# Reviewing a nanobody against a winged helix-turn-helix protein

The nanobody covered a strongly charged surface of helices, loops and short strands on its target, a winged helix-turn-helix domain-containing protein from a candidate division Zixibacteria bacterium. All structures and binding changes were computed, not measured, and reflect how a structure prediction model rated each variant's interface.

Target sequence: MREKIGATAGKIWDTLNDGERVSVSRLPKMVEEKDVIVYQSLGWLAREGKVEYHRKGNGTAVSLVK

Starting nanobody: QVQLVESGGGLVQAGDSLRLSCAASGLTFSPYIMGWFRQAPGREREFVASIDDEDDPSYGTDSVKGRFAISRDNAKNTMYLQMNSLKPEDTAVYYCAAREIGRYSSGYKYWGQGTQVTVSS

A model of the two together, with the target as the first chain:
């Protein structure tokens, strides 16, 4: 579990590296991982101050903190 | 293999609108995320907007959101960026780009040559 969360956090980082604001709901498909693992990995990145969230209609988008 | 070609750039005045097009060959848009990036002289390339394989758009800064609208026509393998209420700070070379879903190490793999947008006051 912990190792999978770390690996998935790396994939999320790569997905966001071009500066794209990506819908949180799309991340599981983009990194090819289960929703629960992606959200845990995103939480880890957020706790470390690595991502920021943006309101997007009825949902949320995420990007890397510069 | 994959080729992306931008068009629709030009010189306009502040407050004007432009519509950029990106025509693709060698891929179908369906399994790709398509994006627009821009780069002004002396600045880093900046994310403008993207649209995924389910036609869900995402926009970069709040200053772009509400003024720009991305769309795509999968039947024509063409993506568009409608740019309204243009400002001088929108002056840049605009690049069309594509990425595969699940390609985490490379980000956007395919890039066009760019089209110049210049907004005068």
């Amino acid at each position: 579990m912990r190792e999978k969360i770390g690996a998935t956090a790396g994939k999320i980082w790569d997905t966001l590296n071009d500066g794209e604001r990506v819908s949180v709901s799309r991340l599981p498909k983009m990194v090819e991982e289960k929703d629960v693992i992606v959200y845990q990995s995103l939480g880890w990145l957020a706790r470390e101050g690595k991502v920021e969230y943006h309101r997007k209609g009825n949902g949320t988008a995420v990007s890397l903190v510069k | 293999q994959v080729q992306l070609v931008e068009s629709g750039g030009g010189l306009v005045q502040a407050g004007d609108s432009l519509r950029l097009s990106c025509a693709a060959s060698g891929l179908t848009f369906s399994p790709y995320i398509m994006g627009w990036f821009r780069q002004a002289p002396g600045r880093e390339r900046e994310f403008v907007a993207s649209i995924d394989d389910e036609d869900d758009p995402s926009y970069g800064t709040d200053s772009v959101k509400g003024r720009f609208a991305i769309s795509r026509d999968n039947a024509k393998n063409t993506m568009y960026l409608q740019m309204n209420s243009l400002k001088p700070e929108d002056t840049a070379v605009y690049y069309c780009a594509a990425r595969e879903i699940g390609r985490y190490s490379s980000g956007y793999k395919y890039w066009g040559q760019g089209t110049q947008v210049t907004v005068s006051s």

Numbering runs sequentially along each chain, without an antibody scheme. At the start, the binder's acidic CDR2 faced target Arg26, Lys29 and Lys56, while its framework lay against target Asp18 through Arg21. CDR3 reached both that loop and the neighbouring helices.

## Round 1

The binder received asparagine in place of Tyr104, a CDR3 residue that rested against target Lys11. The variant's predicted affinity, set against the starting design, came out about even, so the start remained the working design. Asn104 made no lasting contact, suggesting that the ring had contributed little.

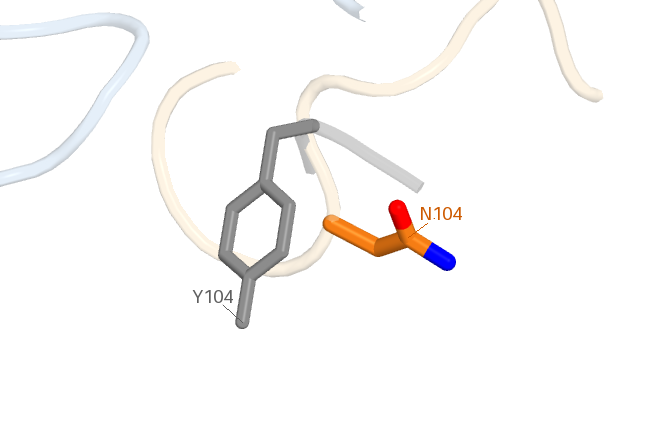
Asparagine in place of Tyr104, with the old binder laid onto the new pose; close-ups show old side chains in gray, new ones in orange and any nearby target residues in blue. Throughout, dashed lines are the polar contacts of just the one model drawn; only those that persist from model to model count as bonds in the text.

## Round 2

This round combined threonine in place of Ser50, asparagine in place of Tyr104, aspartate in place of Ser105 and tryptophan in place of Tyr108. Ser50 had hydrogen-bonded to target Glu20, Tyr104 had met target Lys11, and Tyr108 had packed and hydrogen-bonded with target Asp18 and Glu20. Ser105 had no regular partner.

The predicted affinity conferred by the set trailed that of the working design. No reliable pose emerged to explain why, although added negative charge near an acidic patch may have hurt.

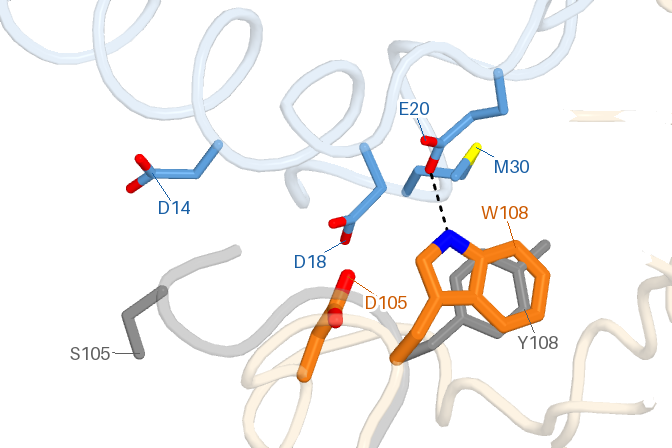
Tryptophan in place of Tyr108 and aspartate in place of Ser105, with target Asp14, Asp18, Glu20 and Met30.

## Round 3

Serine went in place of Asp53, a CDR2 residue salt-bridged to target Arg26 and Lys29. In terms of predicted binding, this made the binder inferior to the working design. The variant could not be placed confidently, but a neutral hydroxyl presumably could not stand in for a carboxylate serving two positive side chains.

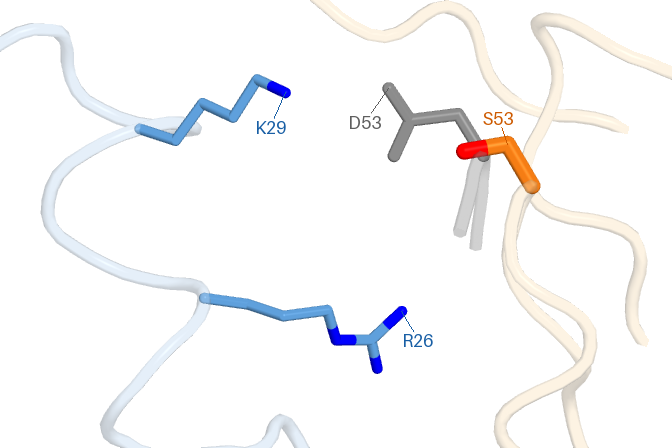
Serine in place of Asp53, with target Arg26 and Lys29.

## Round 4

The replacements were phenylalanine in place of Asp52, proline in place of Glu54, tyrosine in place of Ser58 and glycine in place of Ser105. Asp52 had paired with target Arg26, and Ser58 had hydrogen-bonded to the backbone of target Arg21; the others had no consistent contacts.

The variant's modelled affinity came out behind the working design's. Its pose was uncertain, leaving lost charge, added bulk and altered loop flexibility as possible causes.

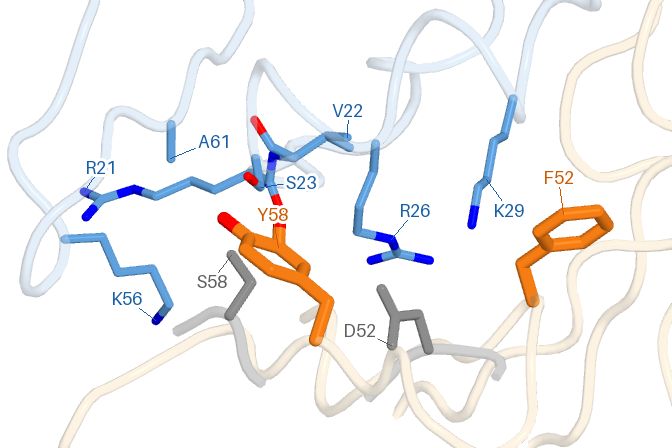
Tyrosine in place of Ser58 and phenylalanine in place of Asp52, with target residues including Arg21, Arg26 and Lys56.

## Round 5

Arginine was tried in place of Ser58, whose hydroxyl bonded to the backbone of target Arg21. The computed affinity conferred by arginine trailed that of the working design. No dependable pose resulted, though a long, positive side chain was probably ill suited to a site flanked by target Arg21 and Lys56.

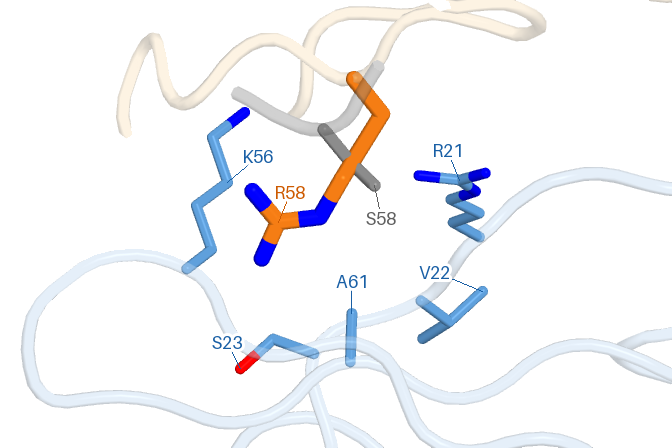
Arginine in place of Ser58, with target Arg21, Val22, Ser23, Lys56 and Ala61.

## Round 6

Glutamate went in place of Tyr104, the ring lying against target Lys11. In predicted binding, this left the binder on par with the working design, which stayed unchanged. The pose was too uncertain to establish any pairing with that lysine, but the position again appeared tolerant.

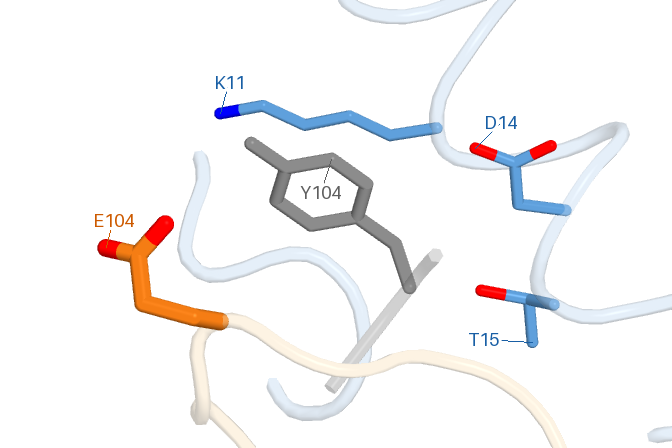
Glutamate in place of Tyr104, with the variant laid onto the earlier pose beside target Lys11, Asp14 and Thr15.

## Round 7

The binder received aspartate in place of Pro57, whose backbone hydrogen-bonded to target Lys56. Set against the working design, the variant's predicted affinity came out behind. Without a trustworthy pose, the contacts offered no explanation; another carboxylate may have unsettled the already acidic CDR2.

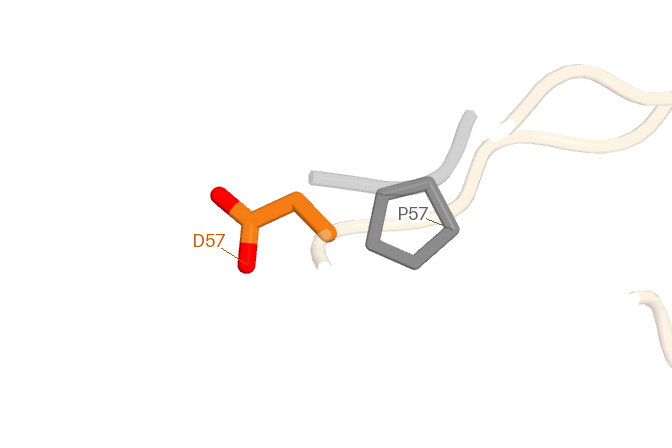
Aspartate in place of Pro57, with no target residue near enough to draw.

## Round 8

Asparagine went in place of Ser58, the CDR2 partner of the target's Arg21 backbone. The predicted affinity conferred by asparagine exceeded that of the working design, and the replacement was carried forward.

Asn58 nestled against target Arg21 and Lys56 and hydrogen-bonded to target Ser23 and Lys56. Binder Asp56 also gained a bond to target Ser23, while binder Ser50 lost its bond to target Glu20 and binder Tyr108 left target Asp18. The amide probably reached more partners than serine could, without arginine's length or charge.

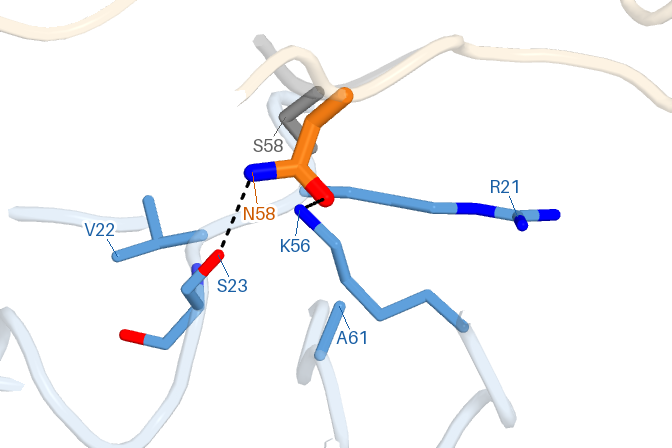
Asparagine in place of Ser58, with target Arg21, Val22, Ser23, Lys56 and Ala61.

## Round 9

This round brought asparagine in place of Asp56, threonine in place of Ile101, aspartate in place of Gly107 and serine in place of Tyr108. Asp56 had bonded to target Ser23 and salt-bridged target Lys56. Ile101 had lain against target Arg26, Lys29 and Met30, sharing a backbone bond with the last. Gly107 had grazed target Asp18, and Tyr108 had covered target Glu20.

In modelled binding, the combination was inferior to the working design. Asn56 only brushed target Lys56, Thr101 kept just target Lys29, and Asp107 and Ser108 had no stable partners. These and other losses presumably outweighed new salt bridges from binder Lys109 to target Asp18 and Glu20.

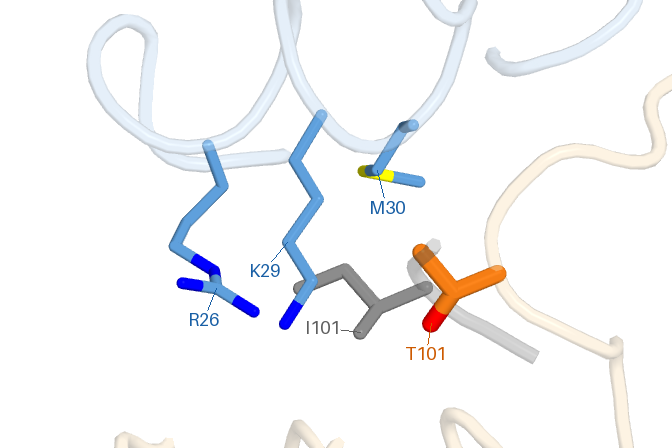
Threonine in place of Ile101, with target Arg26, Lys29 and Met30.

## Round 10

The variant carried tyrosine in place of Asp56, threonine in place of Asn58, threonine in place of Arg99 and phenylalanine in place of Ile101. Asp56 and Asn58 had held target Ser23 and Lys56. Arg99 had engaged target Thr15, Glu20 and Met30, and Ile101 had touched target Arg26, Lys29 and Met30.

Its predicted affinity came out far behind the working design's. No credible pose was found. Disturbing both loops, including two salt bridges, was probably costly, but no single replacement could be blamed.

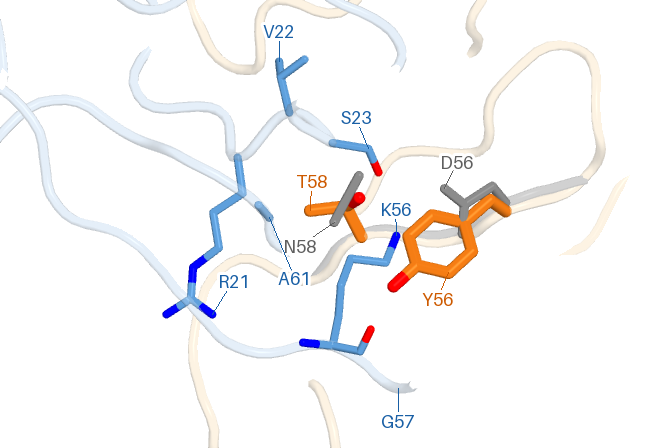
Threonine in place of Asn58 and tyrosine in place of Asp56, laid onto the earlier pose with target residues including Arg21, Ser23 and Lys56.

## Round 11

Threonine in place of Pro57 and serine in place of Asn58 came with lysine in place of Arg103 and glycine in place of Ser105. Pro57's backbone had bonded to target Lys56, and Asn58 had engaged target Arg21, Ser23 and Lys56. Arg103 and Ser105 had only skimmed the surface around target Met30.

The computed affinity conferred by these four trailed that of the working design. Thr57 kept the backbone bond, but Ser58 reverted to its lone bond with target Arg21, and binder Tyr104 lost bonds to target Asp14 and Glu32. Given round 8, losing Asn58 was the likeliest cause.

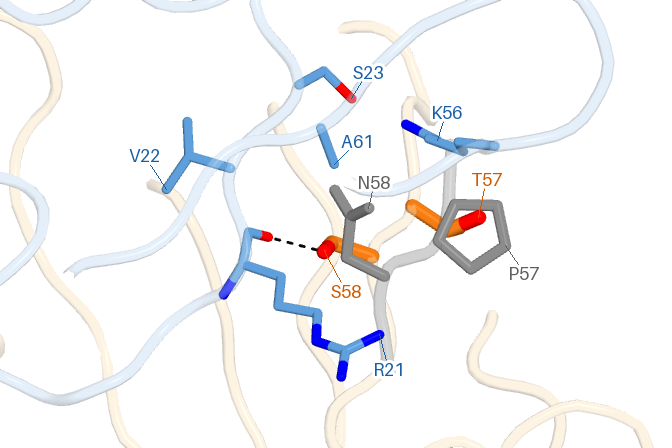
Serine in place of Asn58 and threonine in place of Pro57, with target residues including Arg21, Ser23 and Lys56.

## Round 12

Arginine went in place of Tyr108, the CDR3 ring resting on target Glu20. In terms of predicted binding, this made the binder superior to the working design, and it was kept.

Arg108 itself had no persistent target contact. Instead, binder Lys109 salt-bridged target Asp18 and Glu20, and binder Phe37 settled against target Glu20. The same contacts had appeared with serine in round 9, so removing the ring probably let these residues move in, this time without the accompanying replacements. Extra positive charge may also have suited the acidic loop.

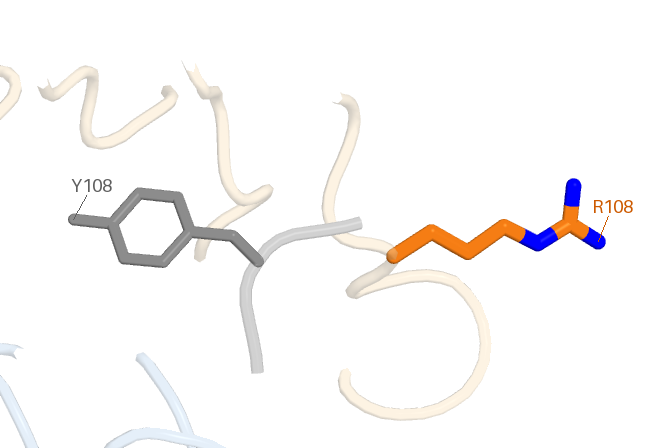
Arginine in place of Tyr108, with the old binder laid onto the new pose and no target residue near enough to draw.

## Round 13

Asparagine was tried in place of Ser50, which by then only grazed target Arg21. The variant's expected affinity came out about even with the working design's, and it was not adopted. Asn50 bonded to the backbone of target Arg21 while binder Asn58 lost its bond to target Ser23, plausibly an equal trade.

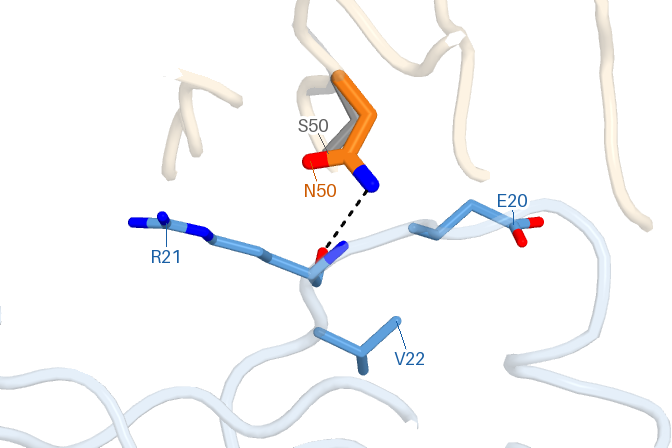
Asparagine in place of Ser50, with target Glu20, Arg21 and Val22.

## Round 14

The binder received tryptophan in place of Asp56, which hydrogen-bonded to target Ser23 and salt-bridged target Lys56. The predicted affinity conferred by tryptophan trailed that of the working design. Trp56 made only glancing contact with either partner, and binder Asp52 lost its bridge to target Arg26. The bulky, neutral ring apparently both forfeited a charge pair and disturbed its neighbours.

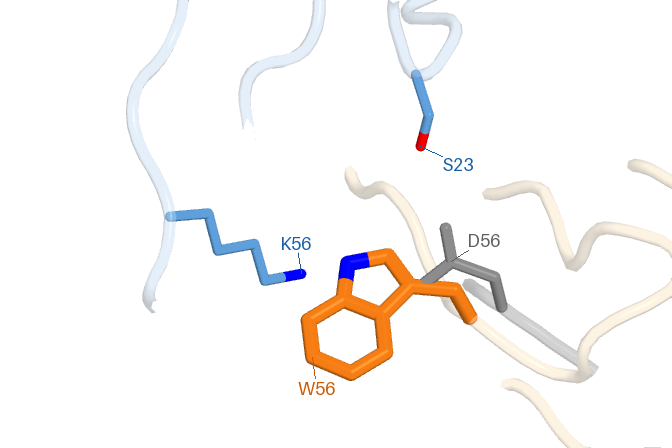
Tryptophan in place of Asp56, with target Ser23 and Lys56.

## Round 15

This round joined asparagine in place of Ser50, threonine in place of Pro57, glutamine in place of Tyr104 and glycine in place of Ser105. Pro57 had its backbone bond to target Lys56. The others made faint contacts: Ser50 with target Arg21, Tyr104 with target Met30 and Glu32, and Ser105 with target Glu32.

In modelled binding, the combination was superior to the working design and succeeded it. Asn50 bonded to the backbone of target Arg21, Thr57 preserved the existing bond, Gln104's backbone bonded to target Glu32, and Gly105 remained peripheral. Binder Glu54 newly engaged target Arg26 and Lys29. Binder Asn58 traded target Ser23 for the Arg21 backbone, and binder Arg99 lost its bridge to target Glu20. The gain may have come from both loops resettling, with no one replacement shown to be responsible.

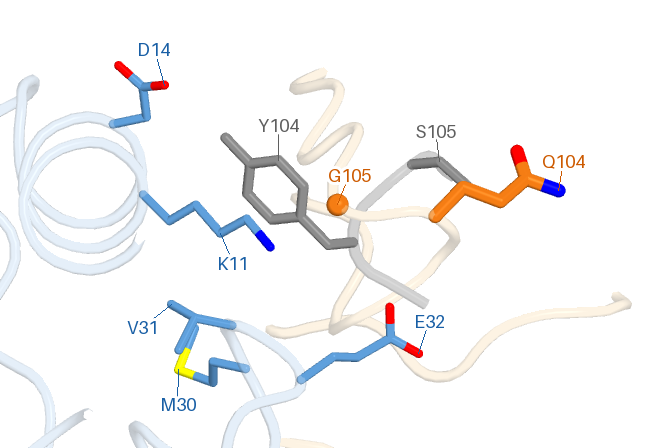
Glutamine in place of Tyr104 and glycine in place of Ser105, with target residues including Asp14, Met30 and Glu32.

## Round 16

Lysine went in place of Arg103, a CDR3 residue that lightly touched target Glu32. The variant's predicted affinity came out about even with the working design's, so arginine stayed. Lys103 made the same slight contact, as seemed reasonable for a swap that preserved charge at the interface's edge.

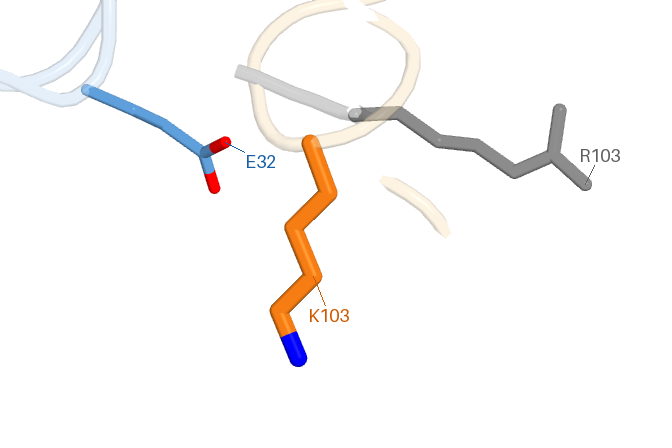
Lysine in place of Arg103, with target Glu32.

## The resulting design

The best design came from round 15 and differed from the start by Asn50, Thr57, Asn58, Gln104, Gly105 and Arg108. Its predicted binding was far better than the start's, with moderate confidence in the modelled interface.

Final sequence: QVQLVESGGGLVQAGDSLRLSCAASGLTFSPYIMGWFRQAPGREREFVANIDDEDDTNYGTDSVKGRFAISRDNAKNTMYLQMNSLKPEDTAVYYCAAREIGRQGSGRKYWGQGTQVTVSS

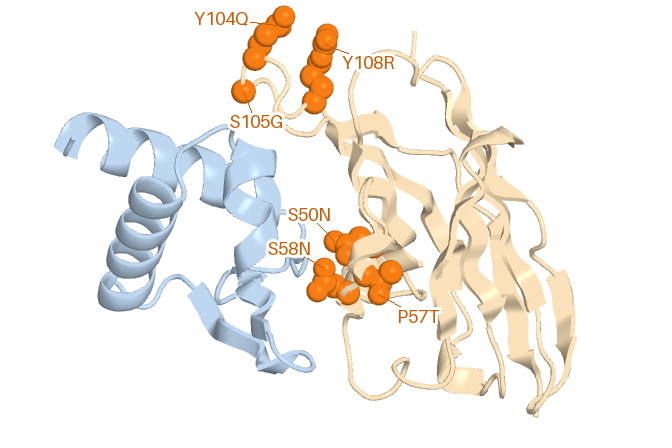
The final complex, with the target pale blue, the binder pale orange and side chains that differ from the start as orange spheres.

## What this target wants from a binder

The predictions favor an acidic CDR2, with binder Asp52, Asp53 and Glu54 facing the target's Arg26 and Lys29 patch, and binder Asp56 paired with target Lys56. At binder position 58 they favor a compact, neutral amide between target Arg21 and Lys56. Over the target's Asp18 to Glu20 loop, the favored arrangement has binder Phe37, Phe47 and Trp111 supplying packing and Lys109 supplying charge, with arginine preferred to tyrosine at 108. Binder Ile33 and Ile101 provide nonpolar cover for target Met30, while binder positions 103 and 104 appear to allow variation.

The predictions disfavor serine at binder position 53, tryptophan at 56, aspartate at 57 and arginine at 58. They also suggest caution in replacing binder Asp52, Arg99 or Ile101, although those were changed only in combinations.